A minibinder against an Acidihalobacter STAS domain protein

The starting design is an 80-residue helical minibinder that lays its first helix across a largely helical face of its target, a STAS domain-containing protein from Acidihalobacter. The structures and binding effects described here are all computed, and none has been measured.

Target sequence: MSAFLVRRDADGILHLQGELVARDLPGFLECLAAELQADVMGNITLDLAELDLLDATAVIGLLERLRGLADSGRTVVVRHAPQNLAHSLYRVGALSHPGLQLVEPREEEPYG

Starting binder: SSEEEKTLIVLAVMADFLAEGAEPSETFREILEEEGLPLKEAKKVFREIVENELPDLEKFFPKEAKNLKEALKFVESLPD

Predicted complex (target, then binder):
Amino acid sequence: MSAFLVRRDADGILHLQGELVARDLPGFLECLAAELQADVMGNITLDLAELDLLDATAVIGLLERLRGLADSGRTVVVRHAPQNLAHSLYRVGALSHPGLQLVEPREEEPYG
Amino acid sequence: SSEEEKTLIVLAVMADFLAEGAEPSETFREILEEEGLPLKEAKKVFREIVENELPDLEKFFPKEAKNLKEALKFVESLPD
């Protein structure tokens, strides 16, 4: 059993699930690519409610993939992004790209 | 610009982890080596990221601001 799951639901939303570290990233991105191959023309909706990115390499890798998808001309909607991903996307200006949108990113826990 | 953009992404993500309390010691140098980032340029870019973040961070998240200042001090102490 892998540390992650990429699952498409009946509405076509891709649910990304698991606790990712650098070691898991290549396999995770390959699974994501395979699911996206099945629908090469549509908008992409990703639900990250059950995904945790546990190290910097995992955050960087997913961030780069999302930018690449938006750069390829597809609209990418990311729902419930974990805070470290959402914050990183804001900080590097990725959300200025019209094809990349965050919807309801997960709330930052108050410190303490 | 692609190399500059990657540098910014890597260091911005590392700043987030460091602000939340990740240990700055060996991790900073090892990640730079894995990503192929020159240490001297990485120090410069990291300082700029921290300086841009600190005013709001000190105001709203003082513990994270303290962590990030300690990380910057460590990073700038690394030999070139």

Along helix 1, the binder's Leu8, Ile9, Val10, Val13 and Phe17 cover a mostly nonpolar strip of the target that includes Ala56, Val59, Ile60, Leu63 and Val92. Charged pairs border the strip: binder Glu5 meets target Arg67, and binder Asp16 and Glu53 meet target Arg91, which also hydrogen-bonds to the backbone of binder Ala12. From helix 4, binder Lys63 and Glu64 reach Tyr111 near the target's C-terminus. Every swap below is in the binder, and each variant is compared with the baseline, the best design so far.

1. The first variant combines Val13→Thr, Asp16→Ser and Lys63→Glu. Val13 sits against the target's Ala56, Val59 and Ile60, Asp16 hydrogen-bonds to its His87 and Ser88 and pairs with Arg91, and Lys63 hydrogen-bonds to its Tyr111. The predicted effect is negative, and the binder can no longer be placed reliably. A hydroxyl in a nonpolar patch and a lost salt bridge are both plausible costs, though the swaps cannot be separated.

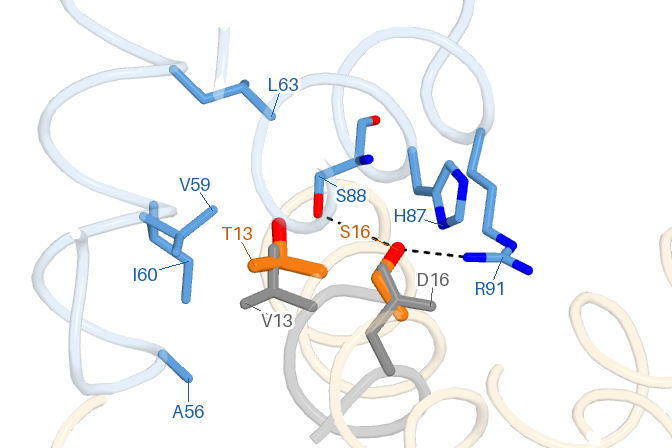
Val13→Thr and Asp16→Ser beside target Ala56, Val59, Ile60, His87, Ser88 and Arg91, with old side chains gray, new ones orange and target residues blue. Each close-up shows one of several predicted models, with close polar atoms joined by dashes; a bond that most other predictions lack is treated as absent in the text.

2. Lys6→Leu alters a helix 1 residue that has no consistent contact with the target. Predicted binding is essentially unchanged, so the baseline stays. The leucine does lean on target Glu64, but a nonpolar side chain probably gains little from an exposed acidic partner.

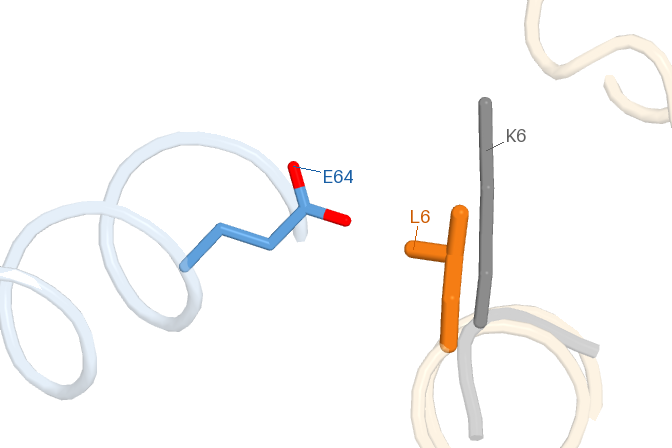
Lys6→Leu beside target Glu64.

3. Ser25→His falls in helix 2, where the serine does not engage the target. This is expected to make no real difference and is not kept. The histidine finds no partner on the target either.

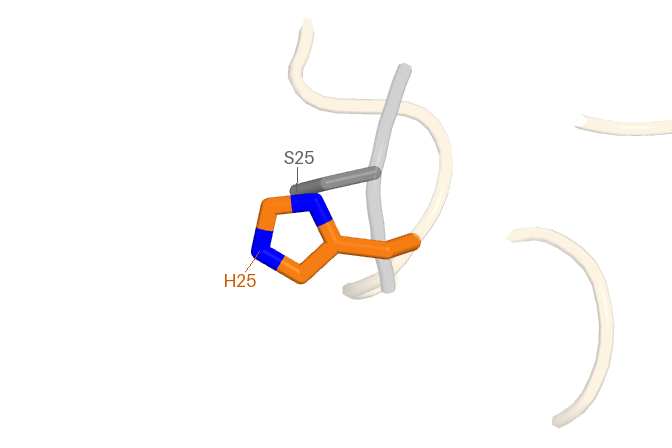
Ser25→His, with no target residue near enough to draw.

4. Next come Met14→Phe, Phe61→His and Lys63→Phe together. Met14 just grazes target Ala56, Phe61 lies in a loop with no regular target contact, and Lys63 has its hydrogen bond to target Tyr111. The predicted effect is neutral, and the baseline stands. Neither new phenylalanine holds a contact, and His61 only brushes target Glu108. Unless the swaps offset one another, the bond to Tyr111 is worth little.

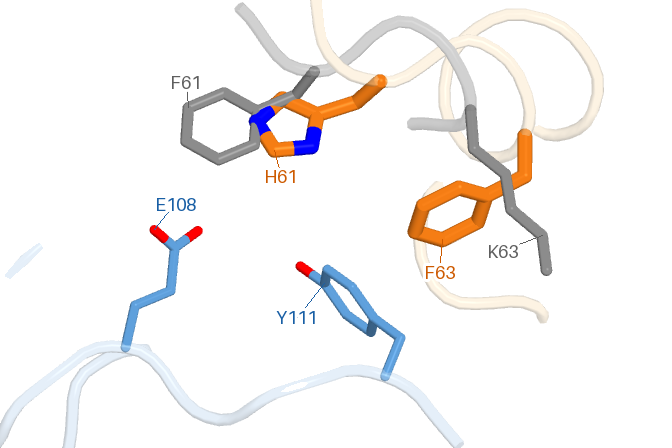
Phe61→His and Lys63→Phe with target Glu108 and Tyr111.

5. Pro55→Glu replaces a helix 3 proline that lies outside the interface. The variant is predicted to bind about as well as the baseline and is set aside. Glutamate generally suits a helix better than proline, but this one has no target residue to pair with.

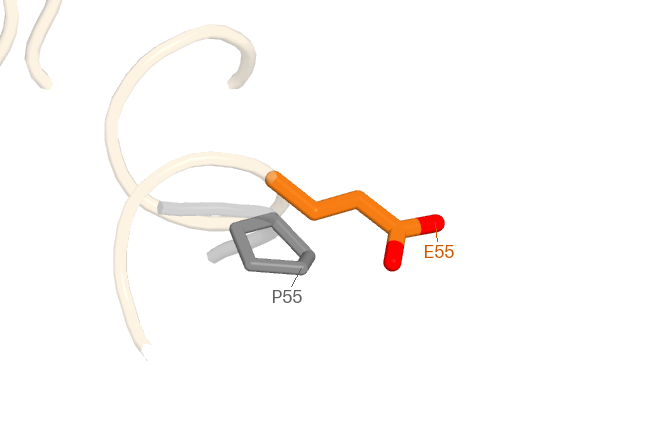
Pro55→Glu, with no target residue within drawing range.

6. This variant carries Phe17→Tyr, Glu53→Met and Lys63→Leu. Phe17 rests on the target's Leu54, Asp55, Ala56 and Val59, Glu53 forms a salt bridge with its Arg91, and Lys63 contacts its Tyr111. The combination is predicted to impair binding, and no dependable binding mode emerges. The tyrosine hydroxyl may fit poorly where the ring sits, and methionine cannot supply a countercharge for Arg91. Either could be responsible.

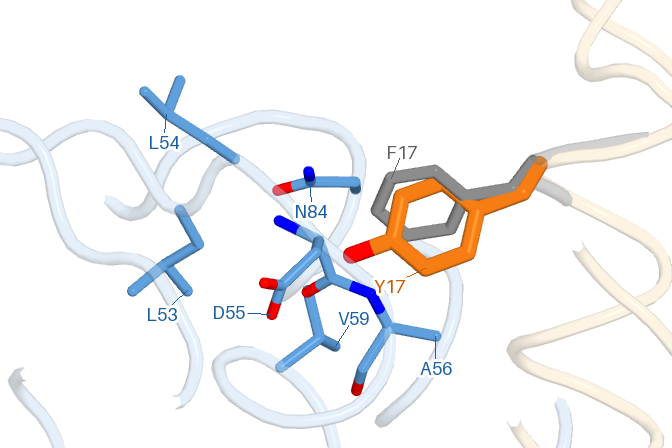
Phe17→Tyr, with the variant laid onto the earlier design's pose, near target Leu54, Asp55, Ala56 and Val59.

7. Lys63→Ile, made alone, changes the side chain that lies along target Tyr111 and hydrogen-bonds to it. The swap is expected neither to help nor to hurt, and the baseline is retained. Isoleucine gives up the contact entirely, so that interaction looks dispensable. By inference, the losses in variants 1 and 6 more likely come from their other swaps.

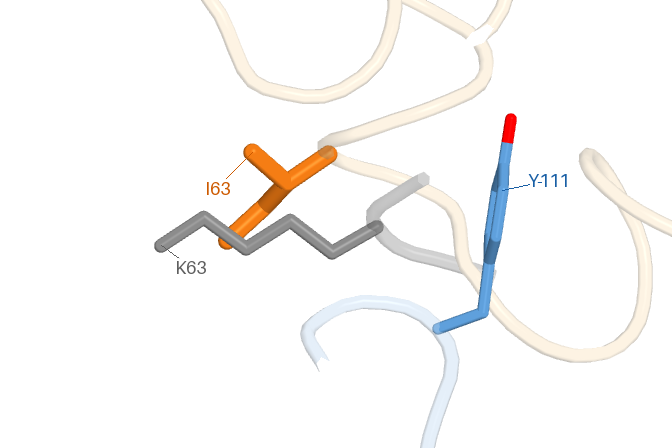
Lys63→Ile beside target Tyr111.

8. Ile9→Tyr, Val10→Asp and Met14→Leu all lie on helix 1. Ile9 nestles among the target's Leu63, Arg67 and Val92, Val10 covers its Ile60, and Met14 skims its Ala56. These swaps are expected to hurt, and the binder's position becomes uncertain. Tyrosine may be too large for the space at position 9, and aspartate would put a charge against Ile60, although neither is tested alone.

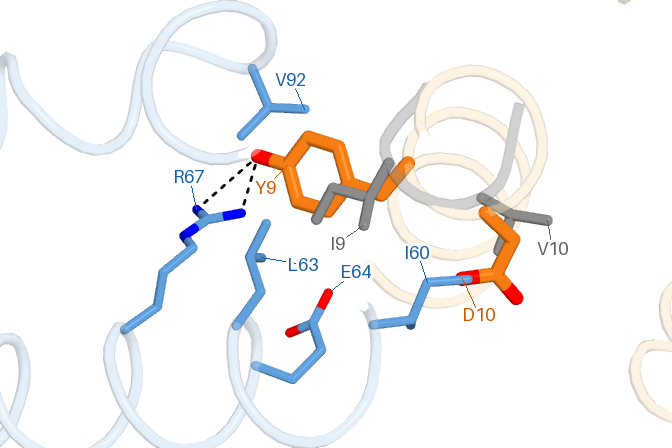
Ile9→Tyr and Val10→Asp among target Ile60, Leu63, Glu64, Arg67 and Val92.

9. Lys6→Leu returns, now with Leu11→Ala and Glu64→Lys. Neither Lys6 nor Leu11 has a lasting target contact, while the binder's Glu64 lies against target Tyr111. The set is predicted to improve binding, and all three swaps enter the new baseline. Binder Lys64 forms a salt bridge with target Glu108, Leu6 meets target Glu64, and binder Ile31 in helix 2 now reaches target Ile60. Ala11 makes no contact, but its small size may let the helices settle differently. Since Leu6 was neutral alone, the gain probably needs at least one of the other swaps.

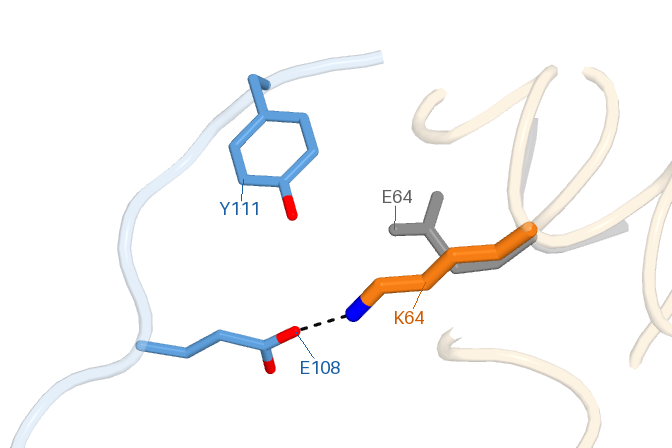
Glu64→Lys with target Glu108 and Tyr111.

10. Ser25→His is tried again on this baseline, where the serine still has no hold on the target. This time the predicted effect is strongly positive, and the variant becomes the baseline. His25 itself stays out of contact, but nearby Glu23, in a binder loop, now lies against target Ala56 and hydrogen-bonds to its backbone, despite coming close to the like charge of target Asp55. The histidine may act indirectly by positioning that loop. The contacts do not explain why it did nothing in variant 3.

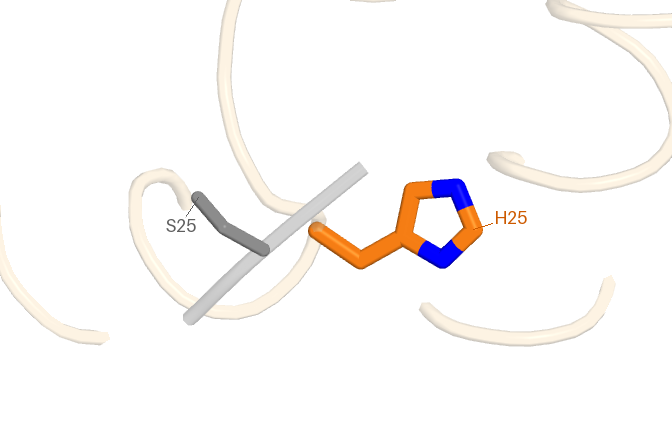
Ser25→His in the updated design, with no target residue close enough to show.

11. Leu6→Lys is combined with Ala11→Val and Phe46→Tyr. Leu6 touches target Glu64, whereas Ala11 and Phe46, the latter in helix 3, are clear of the target. Together they are predicted to impair binding severely. Lys6 gains a salt bridge to target Glu64, but binder Ile9 loses its contact with target Ile60 and binder Glu23 loses its hydrogen bond to target Ala56. Val11 and Tyr46 touch nothing on the target, so any harm from them would presumably come through the binder's own packing.

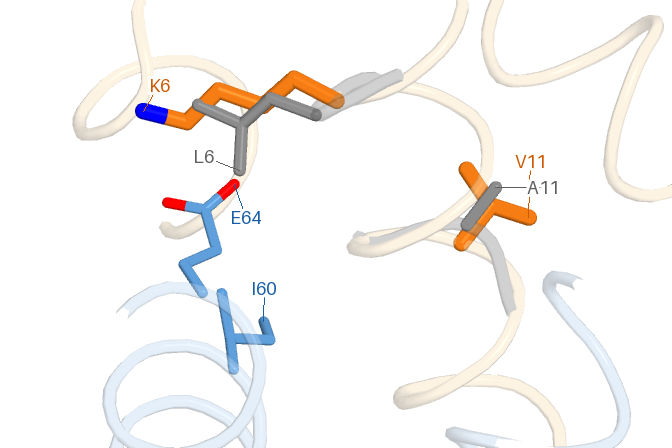
Leu6→Lys and Ala11→Val near target Ile60 and Glu64.

12. Leu6→Ile exchanges the leucine lying against target Glu64 for its isomer. The swap is expected to hurt a great deal. Isoleucine only just reaches that glutamate, and binder Glu23 comes away from target Ala56. Branching at the beta carbon is less comfortable in a helix and may shift how helix 1 sits, though the local contacts hardly account for so large a loss.

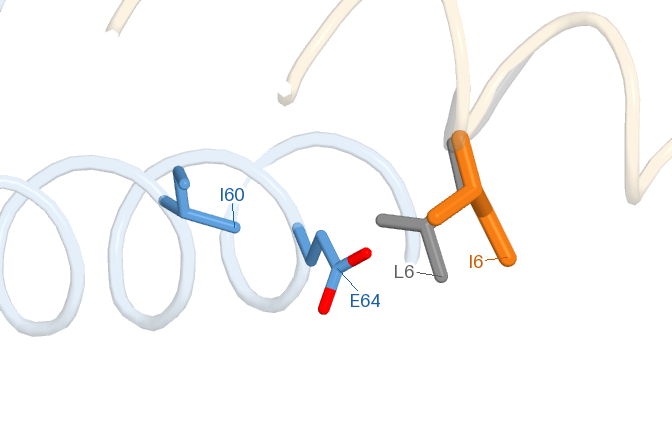
Leu6→Ile near target Ile60 and Glu64.

13. Leu6→Lys, now by itself, again replaces the residue facing target Glu64. Predicted binding barely moves, so leucine stays. The lysine lies along the glutamate without a salt bridge, and binder Phe61 picks up a contact with target Tyr111. Position 6 therefore seems to care more about shape than charge. The loss in variant 11 probably involves Val11, Tyr46 or both.

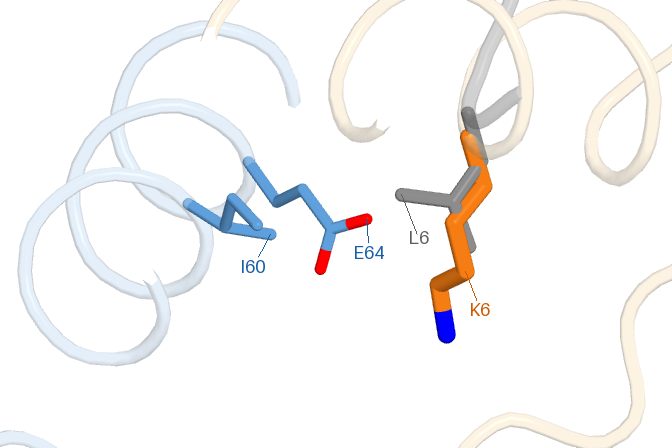
Leu6→Lys near target Ile60 and Glu64.

14. Leu6→Gln, Glu23→Asp and Ile31→Leu each alter a contact: Leu6 with target Glu64, Glu23 with target Ala56 and its backbone, and Ile31 with target Ile60. The predicted effect is sharply negative. None of the new residues keeps a hold on the target, and a regained salt bridge between binder Lys64 and target Glu108 does not compensate. Aspartate may be too short to reach the Ala56 backbone, and leucine the wrong shape for Ile60, but their shares are unknown.

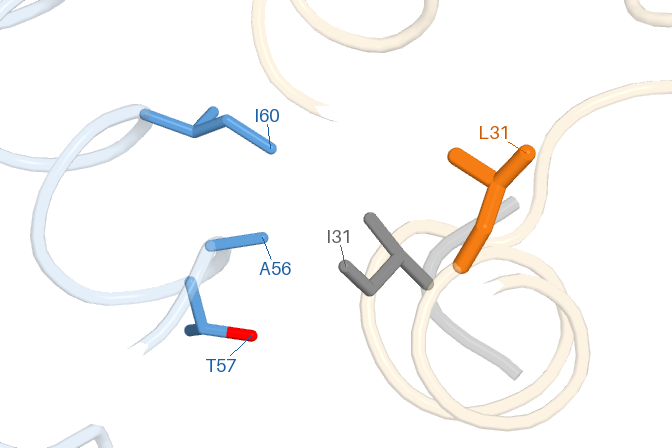
Ile31→Leu near target Ala56, Thr57 and Ile60.

15. Phe17→Arg replaces the ring that covers the target's Asp55, Ala56 and Val59. This single swap is predicted to impair binding greatly, leaving no trustworthy model of the complex. Although arginine could in principle pair with Asp55, the site seems to need a nonpolar ring over Ala56 and Val59. That reading also fits the loss in the variant carrying Tyr17.

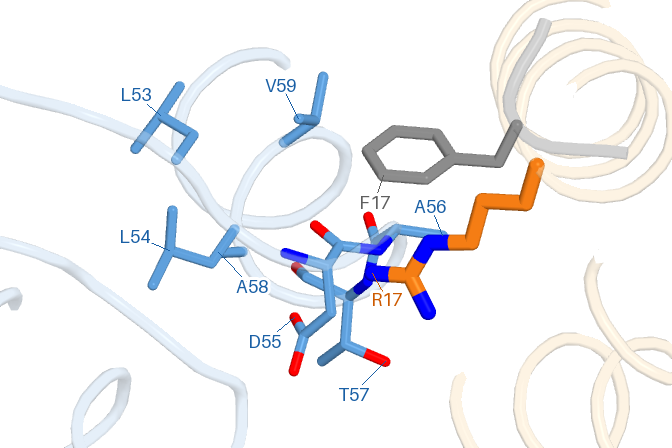
Phe17→Arg, with the variant laid onto the earlier design's pose, near target Leu54, Asp55, Ala56 and Val59.

16. Leu6→Thr, Val13→Leu and Asp16→Pro are made together. Leu6 contacts target Glu64, Val13 fits against the target's Ala56, Val59 and Ile60, and Asp16 bonds to its His87 and Arg91. The trio is expected to hurt badly, and the binder has no well-defined placement. Proline would disrupt helix 1 and remove the polar bonds, leucine may overfill the space at position 13, and threonine is beta-branched like the isoleucine of variant 12. Any of these could contribute.

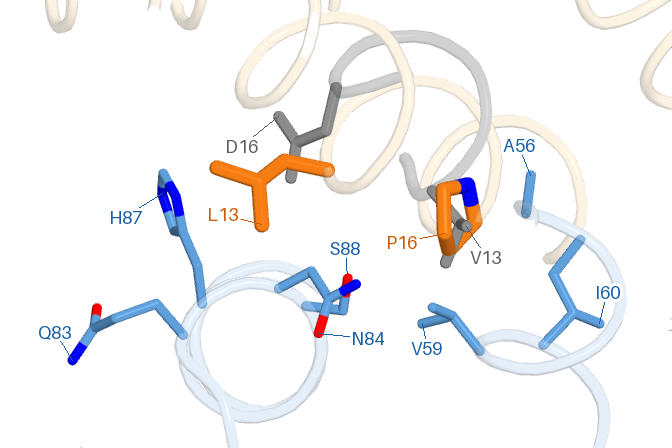
Val13→Leu and Asp16→Pro near target Ala56, Val59, Ile60, His87 and Ser88.

The best design overall is variant 10, which carries Lys6→Leu, Leu11→Ala, Ser25→His and Glu64→Lys. It is predicted to bind far better than the starting design, and its interface is modelled with confidence.

Final binder: SSEEELTLIVAAVMADFLAEGAEPHETFREILEEEGLPLKEAKKVFREIVENELPDLEKFFPKKAKNLKEALKFVESLPD

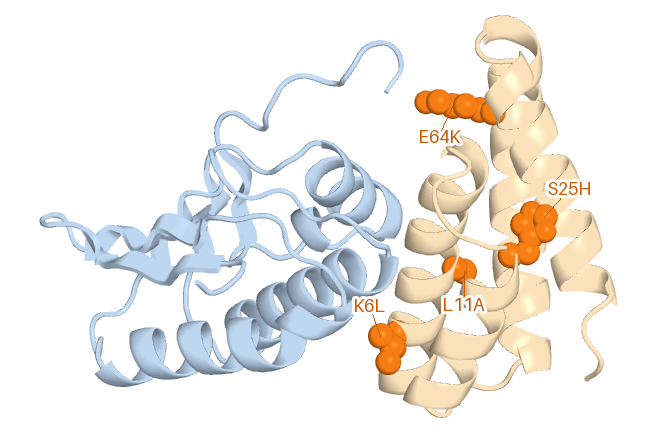
The final complex, with the target pale blue, the binder pale orange and the side chains that differ from the start as orange spheres.

For this target, the predictions favor an unbroken helix that covers the strip from Ala56 to Val92 with nonpolar side chains. In the binder, that means aliphatic residues at positions 8, 9, 10 and 13, phenylalanine at 17, and Ile31 joining them on target Ile60. Acidic residues belong at the edges, with Glu5 facing target Arg67, and Asp16 and Glu53 facing target Arg91, which also bonds to the binder's backbone at Ala12. The predictions also favor Glu23 reaching the backbone of target Ala56, an arrangement that appears with His25 in a binder already carrying Leu6, Ala11 and Lys64. Position 6 accepts leucine or lysine, and contacts with the target's Glu108 and Tyr111 look optional, as neither persists in the final design.

The clearest things to avoid are arginine at binder position 17 and isoleucine at 6. On the weaker evidence of combined swaps, the predictions also disfavor polar or bulkier residues on the nonpolar strip, removing the acids around target Arg91, shortening Glu23, putting proline in helix 1, and enlarging the side chains at 11 and 46.